# Tuning a minibinder against a bacterial four-helix bundle protein

The target is a bacterial four-helix bundle protein, or possibly one domain of it. The site is a mostly helical surface where aromatic and leucine side chains sit among polar and charged ones.

Target sequence: MPHAFDKLEVWKRSFNLTLRIYLEFEKYPIYALREQILRSSLSIPSNIAEGAERSSNKDFIRFLHIAKGSSAELRTQLMLVEKLNNHSSKTVTEMIKELNEISSMLHGLIERLKQQL

Starting binder, 72 residues: MSDAEFLRVFLRIVENNPRDVFPVAKIFVREMLRENRGDPEIKELARRVIEVLKEKGYSPEVVEFLESLANQ

Co-folded model of the target and the binder:
Amino acid sequence: MPHAFDKLEVWKRSFNLTLRIYLEFEKYPIYALREQILRSSLSIPSNIAEGAERSSNKDFIRFLHIAKGSSAELRTQLMLVEKLNNHSSKTVTEMIKELNEISSMLHGLIERLKQQL
Amino acid sequence: MSDAEFLRVFLRIVENNPRDVFPVAKIFVREMLRENRGDPEIKELARRVIEVLKEKGYSPEVVEFLESLANQ
């Protein structure tokens, strides 16, 4: 049974974060890191949406684990940006905080879905 | 950030990463059109996004649905 992923708070927050990351980073000068940041950011909401369209909770959980992995990957990439700039920017720091919250929300959703198996 | 600016960013994402956006494209474009009923700028931007999705091989059934919504 498909899930209404567009009503999921974690999807909404991850998608909004993707758009903000594109605005912030699409002209970032280090090409390889930029490419990884943009791809990782889009992967989070995309995997939540794809998993929610699957008919089983087991499949949904699998895609949510992929999304959670992408959130950790993106967080690492943003931490690298901070180190390369030799200081933290407020914008990047806030994005990292949002990723921590998104990761926690993904974990909670996974645990709730496991209870339904 | 305005909904028009969100759509412009999304257009760039679709142009550069079409398959990655396919899972979210229907919902995003639909919600932009619903939240901005009667806004000609939003309708024009949404039509541009839909056309790129179509060119990139997005589902014909979903494309038709979104086109219908953008044209009402």
């Amino acid at each position: 049974m498909p899930h209404a992923f567009d009503k999921l708070e974690v999807w909404k927050r991850s998608f909004n974060l993707t758009l903000r990351i594109y605005l912030e980073f699409e002209k970032y000068p280090i090409y390889a890191l930029r490419e990884q940041i943009l791809r990782s950011s889009l992967s989070i909401p995309s995997n939540i949406a794809e998993g929610a369209e699957r008919s089983s909770n087991k499949d949904f959980i699998r895609f949510l684990h992929i999304a959670k992995g992408s959130s950790a990957e993106l967080r690492t990439q943003l931490m690298l940006v901070e180190k390369l700039n030799n200081h933290s920017s407020k914008t990047v720091t806030e994005m990292i905080k949002e990723l921590n919250e998104i990761s926690s929300m993904l974990h909670g959703l996974i645990e709730r879905l496991k209870q339904q198996l | 950030m305005s909904d028009a600016e969100f759509l412009r960013v999304f257009l760039r994402i679709v142009e550069n990463n079409p398959r990655d956006v396919f899972p979210v494209a229907k919902i995003f474009v639909r919600e932009m059109l619903r939240e901005n009923r009667g806004d000609p700028e939003i309708k024009e931007l949404a039509r541009r996004v839909i056309e790129v999705l179509k060119e990139k091989g997005y589902s014909p059934e979903v494309v038709e649905f979104l086109e219908s919504l953008a044209n009402q």

At the outset, binder helix 1 lies against target Phe15, Leu19 and Tyr22, while helix 2 reaches target Phe15, Leu42, Pro45 and Ser46. All structures and mutation effects here are computed, not measured. Each candidate is built on, and compared with, the best design so far: the baseline.

## 1. N17I, D20V, V24W and R30N

These four mutations would seem to lower predicted affinity, so the baseline stands. No reliable pose emerges. Tryptophan may crowd the spot binder Val24 occupies against target Phe15, Pro45 and Ser46, and R30N removes a salt bridge to target Asp6, but neither change is isolated.

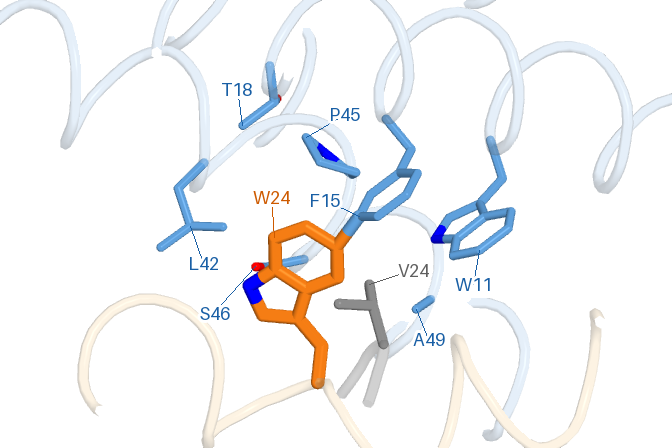
V24W near target Phe15, Pro45 and Ser46, with the old side chain gray, the new one orange and target residues blue. Here and below, any dashes link polar atoms that lie close in one sampled model; the text follows the consensus of the predictions, so the two can differ.

## 2. F10I, R12H, I27L and E31G

For this set, predicted binding is lower, and it is dropped. The binder cannot be placed with confidence. Possible costs include losing binder Phe10's ring against target Phe15 and binder Arg12's salt bridge to target Glu26.

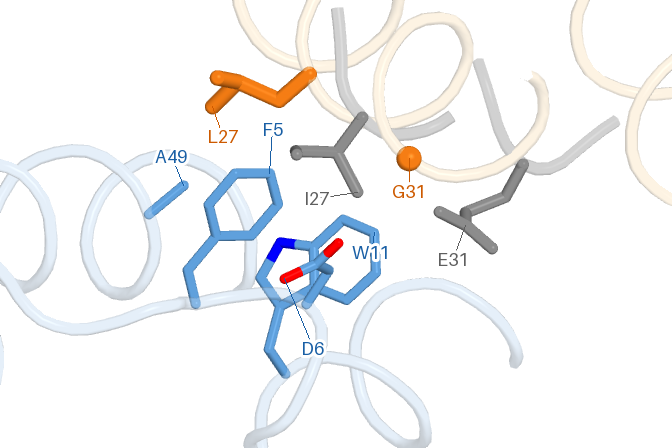
I27L and E31G near target Phe5, Asp6 and Trp11.

## 3. F6S, N16H and I27V

With these mutations, the binder is predicted to bind more tightly, and all three enter the baseline. Binder residue 27 moves from target Phe5 and Asp6 onto Trp11, and binder Glu31 escapes the like charge of target Asp6. Binder Ser6 only grazes target Leu19, which binder Met1 now covers, while binder His16 finds no stable partner. The helix 2 changes may explain the gain, though no single mutation can take credit.

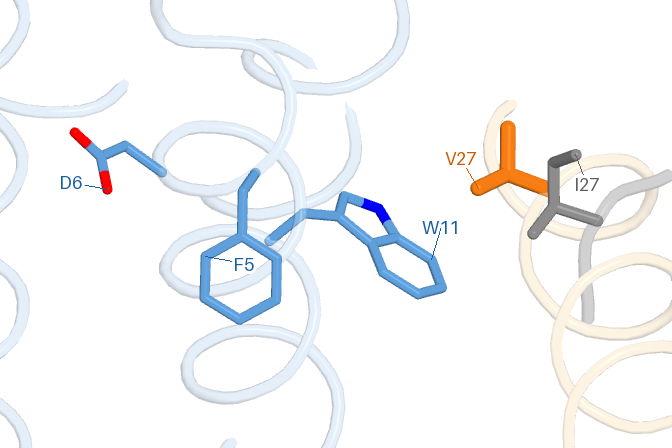
I27V beside target Phe5, Asp6 and Trp11.

## 4. F10I

All told, the F10I variant is predicted to bind more weakly and is set aside. Binder Phe10, in helix 1, rests on target Phe15, whereas isoleucine meets target Leu19 instead. The contact between two aromatic rings is probably worth more.

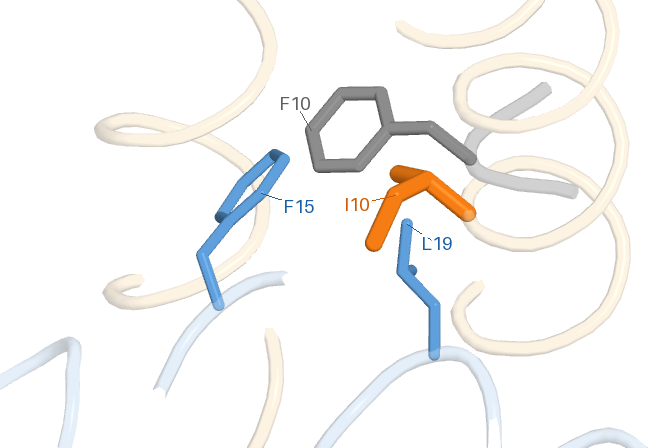
F10I beside target Phe15 and Leu19.

## 5. V9F

It would seem that V9F leaves computed affinity lower, so valine stays. In helix 1, binder Val9 touches target Leu19 and Leu23, and phenylalanine keeps both while adding target Tyr22. The contacts don't explain the loss, though the ring may be too bulky.

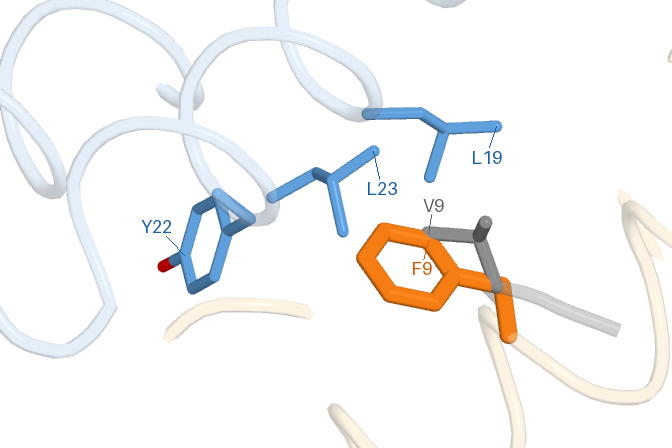
V9F among target Leu19, Tyr22 and Leu23.

## 6. V24N

For V24N, predicted binding is much higher, giving a new baseline. Binder Val24, in helix 2, simply sits against target Phe15, Pro45 and Ser46. Asparagine still packs there but also hydrogen-bonds to target Trp11 and Ser46, probably satisfying polar groups that valine cannot. Binder Phe28 also picks up target Leu19, and binder Glu31 forms a salt bridge with target Lys12.

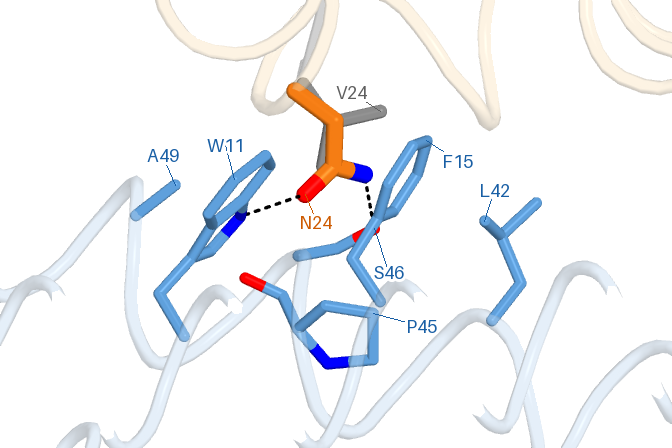
V24N among target Trp11, Phe15, Pro45 and Ser46.

## 7. I13F, N24W, F28V and E31Y

With this combination, the modelled binder holds on far less tightly, and the baseline stands. Binder residue 24 trades both hydrogen bonds for bulky packing, residue 28 loses target Trp11 and Leu19, and binder Tyr31 cannot salt-bridge to target Lys12. Binder residue 13 stays on target Tyr22. The lost hydrogen bonds are one likely cause among several.

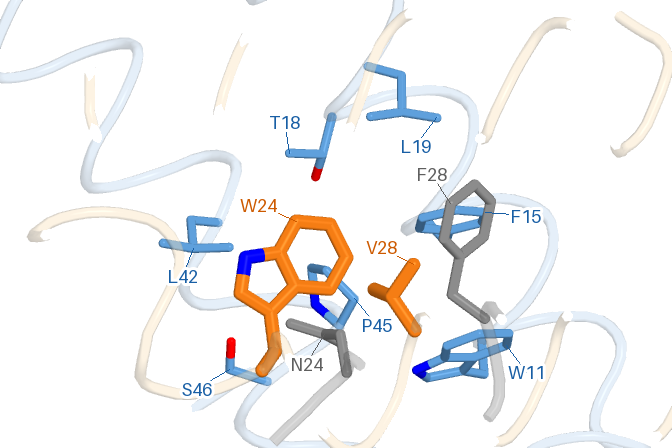
N24W and F28V near target Trp11, Phe15, Leu19 and Ser46.

## 8. F10I, R12K, I13Q and E31A

Overall, this variant is predicted to bind much more weakly and is discarded. Its pose is too uncertain to read. F10I already hurts alone, and the others may add to that: I13Q puts a polar group against target Tyr22, and E31A removes a salt bridge to target Lys12.

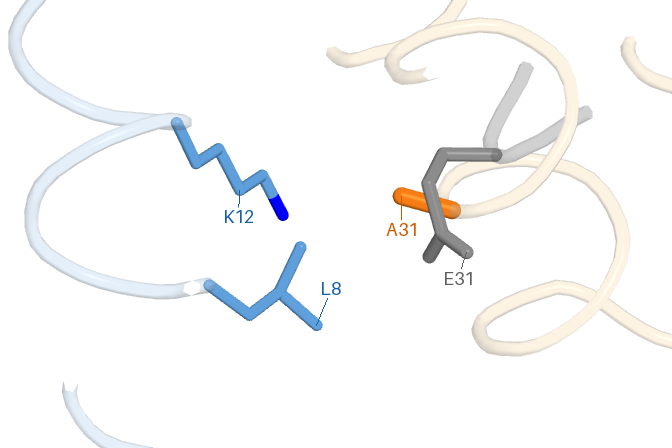
E31A near target Leu8 and Lys12.

## 9. P18G

P18G seems to leave predicted affinity about where it was, so the baseline is unchanged. Neither residue at this binder loop position keeps contact with the target. Gains elsewhere, including a hydrogen bond from binder Asn17 to target Tyr22, may offset a lost salt bridge between binder Glu35 and target Lys12.

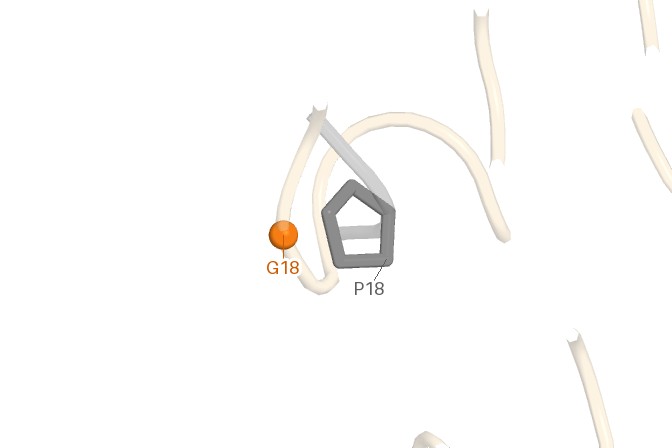
P18G, with the old binder laid onto the new pose and no target residue close enough to draw.

## 10. V9W

For V9W, computed binding is far lower, and valine again stays. Binder Val9 leans on target Leu19, while the tryptophan variant has no dependable pose. Together with V9F, this suggests a size limit: the larger the ring, the larger the loss.

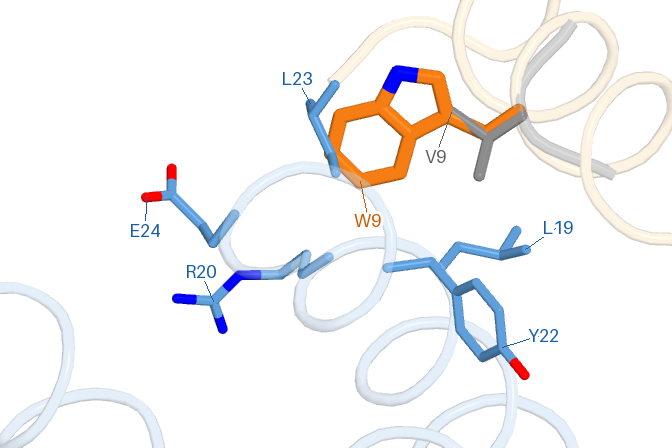
V9W laid onto the earlier design's pose, near target Leu19, Tyr22 and Leu23.

## 11. E31M

With E31M, the binder is expected to bind more tightly, and the mutation is kept. Binder Glu31, in helix 2, touches target Leu8 and pairs with target Lys12. Methionine lies against target Trp11 and Lys12 instead. Nonpolar packing on the indole ring apparently outweighs losing the salt bridges from binder Glu31 and Glu35 to that lysine.

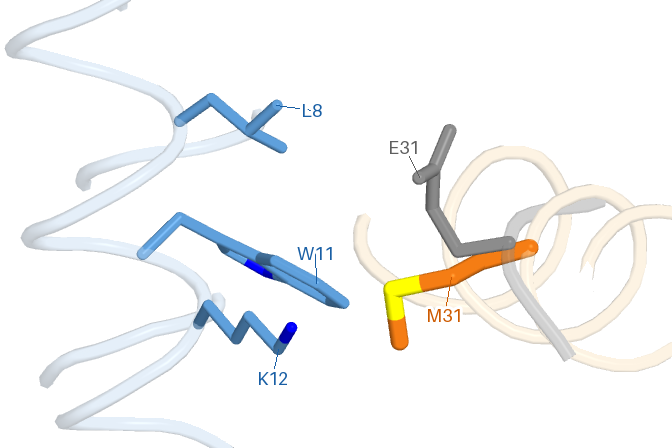
E31M beside target Leu8, Trp11 and Lys12.

## 12. S6R

All told, the S6R variant is predicted to bind about the same and is not adopted. Binder Ser6, in helix 1, hardly reaches target Leu19, whereas arginine packs against it and hydrogen-bonds to target Asn16. The cost of ordering a flexible side chain may cancel those gains.

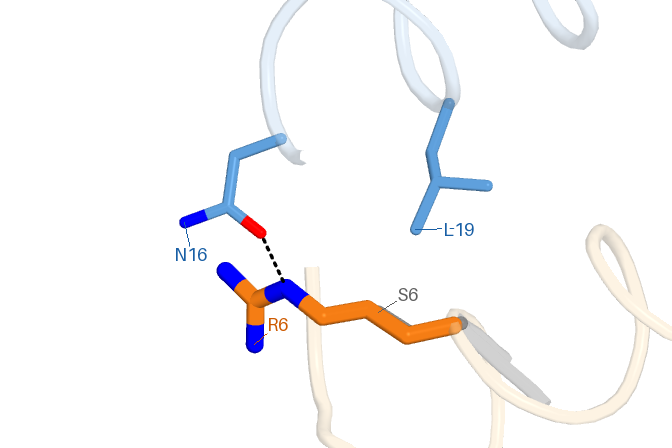
S6R beside target Asn16 and Leu19.

## 13. D20R, P23A and L45A

These mutations would seem to leave modelled affinity much lower, so none is kept. Binder residue 20 retains target Leu42 and Ser46 but brings a positive charge near target Arg39. Binder Ala23 gives up most of proline's packing on target Ser46. L45A, in binder helix 3, is off the interface and might weaken the fold. The effects cannot be separated here.

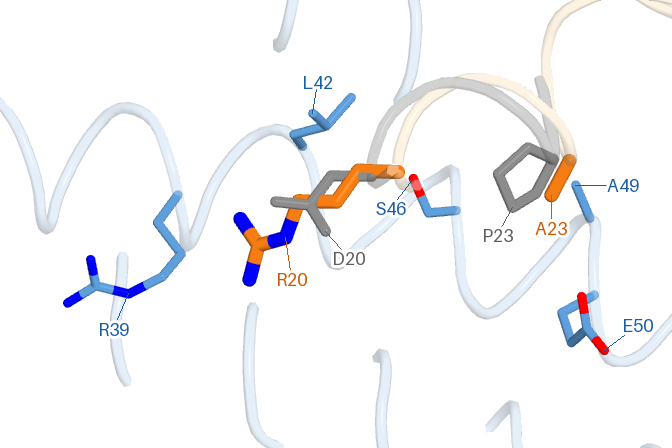
D20R and P23A near target Arg39, Leu42 and Ser46.

## 14. F28A

For F28A, predicted binding is far lower, and phenylalanine stays. This helix 2 position still touches target Trp11 and Phe15 but loses Leu19, and binder Met1 leaves target Arg20 and Leu23. A methyl group presumably covers the two target rings too poorly.

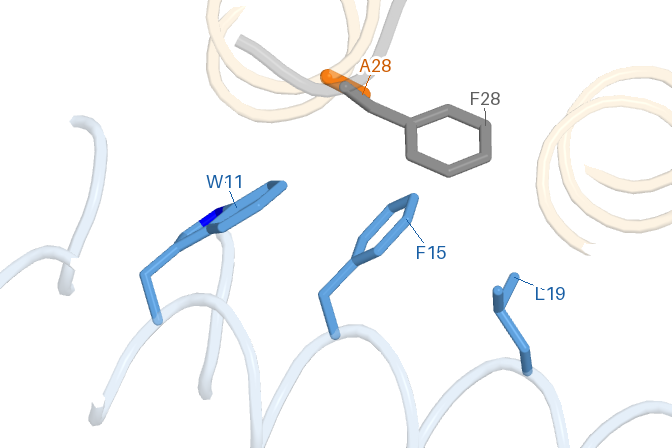
F28A beside target Trp11, Phe15 and Leu19.

## 15. E15K, N17F, P18G and D20R

With these four, the binder is predicted to bind more tightly, and all join the baseline. In helix 1, binder Asn17 only brushes target Tyr22 and Leu42, while phenylalanine settles onto target Leu38, Arg39 and Leu42. Binder Arg20 loses aspartate's contacts with target Leu42 and Ser46 and sits near the like-charged target Arg39. Binder Lys15 and Gly18 make no lasting contact. The new ring is a plausible driver, but it is never tested alone.

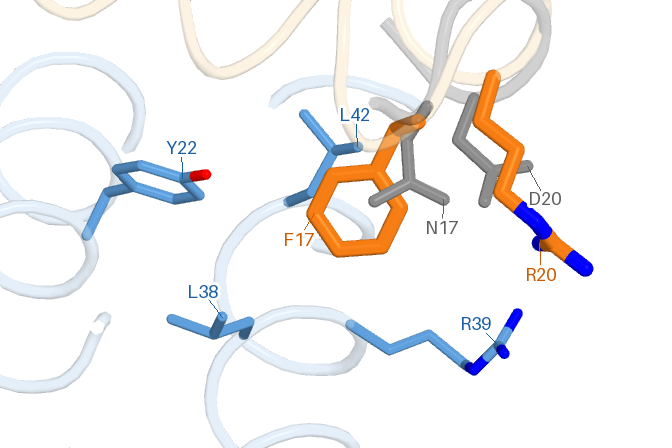
N17F and D20R near target Tyr22, Leu38, Arg39 and Leu42.

## 16. F28E

Overall, the F28E variant is computed to bind much more weakly and is dropped. Glutamate still meets target Trp11 and Phe15, but the binder shifts, and its His16 loses a hydrogen bond to target Tyr22. Burying a carboxylate against aromatic rings is probably costly.

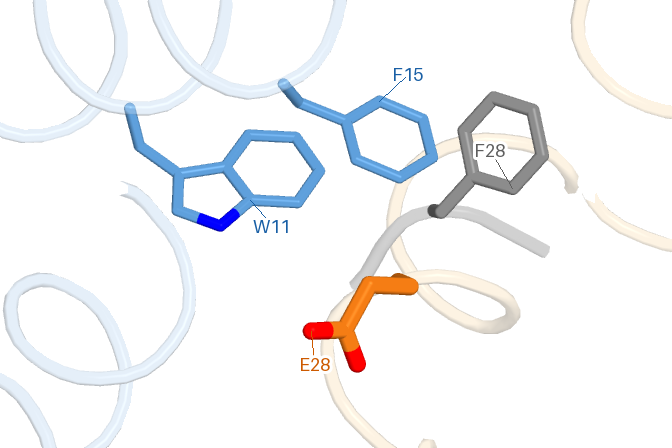
F28E beside target Trp11 and Phe15.

## 17. R20M

It would seem that R20M leaves predicted affinity essentially unchanged, so arginine remains. Methionine at this helix 2 position removes the like-charge pairing with target Arg39 and packs against target Arg39 and Leu42. The contacts don't explain why that brings no gain.

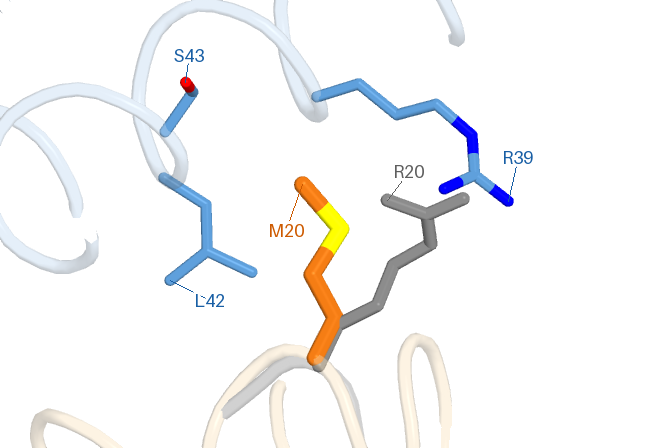
R20M near target Arg39, Leu42 and Ser43.

## What this target wants from a binder

The best design is candidate 15, which carries F6S, E15K, N16H, N17F, P18G, D20R, V24N, I27V and E31M. Its interface is confidently modelled, and its predicted binding is far stronger than the start's.

Final binder: MSDAESLRVFLRIVKHFGRRVFPNAKVFVRMMLRENRGDPEIKELARRVIEVLKEKGYSPEVVEFLESLANQ

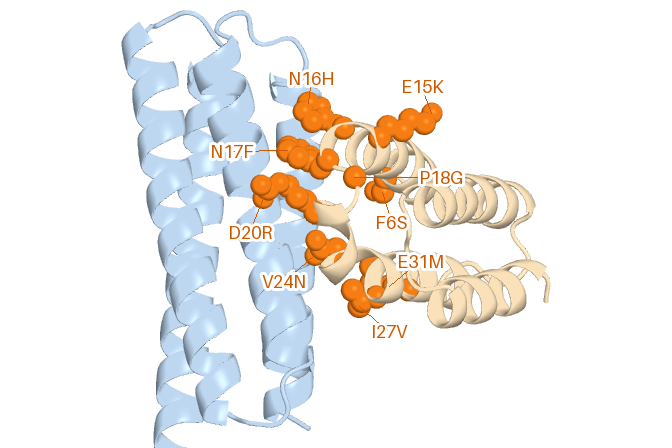
The whole final complex, with the target pale blue, the binder pale orange and side chains that differ from the start as orange spheres.

On binder helix 2, the predictions favor a compact polar side chain at position 24, where asparagine hydrogen-bonds to target Trp11 and Ser46. Around it they favor nonpolar cover: binder Phe28 over target Trp11 and Phe15, and binder Met31 on target Trp11, possibly helped by binder Val27.

On binder helix 1, they favor a small hydrophobic residue at 9 against target Leu19 and an aromatic one at 10 against target Phe15. A ring at 17, reaching target Leu38 and Leu42, probably helps too. Binder Arg12, Ile13 and His16 gather around target Tyr22, though none is tested alone.

The predictions argue against large rings at binder position 9, isoleucine at 10, a tiny or acidic residue at 28 and probably tryptophan at 24. Extra contacts at binder positions 6 and 20 bring no predicted gain, so fit and chemistry appear to matter more than simply touching more of the target.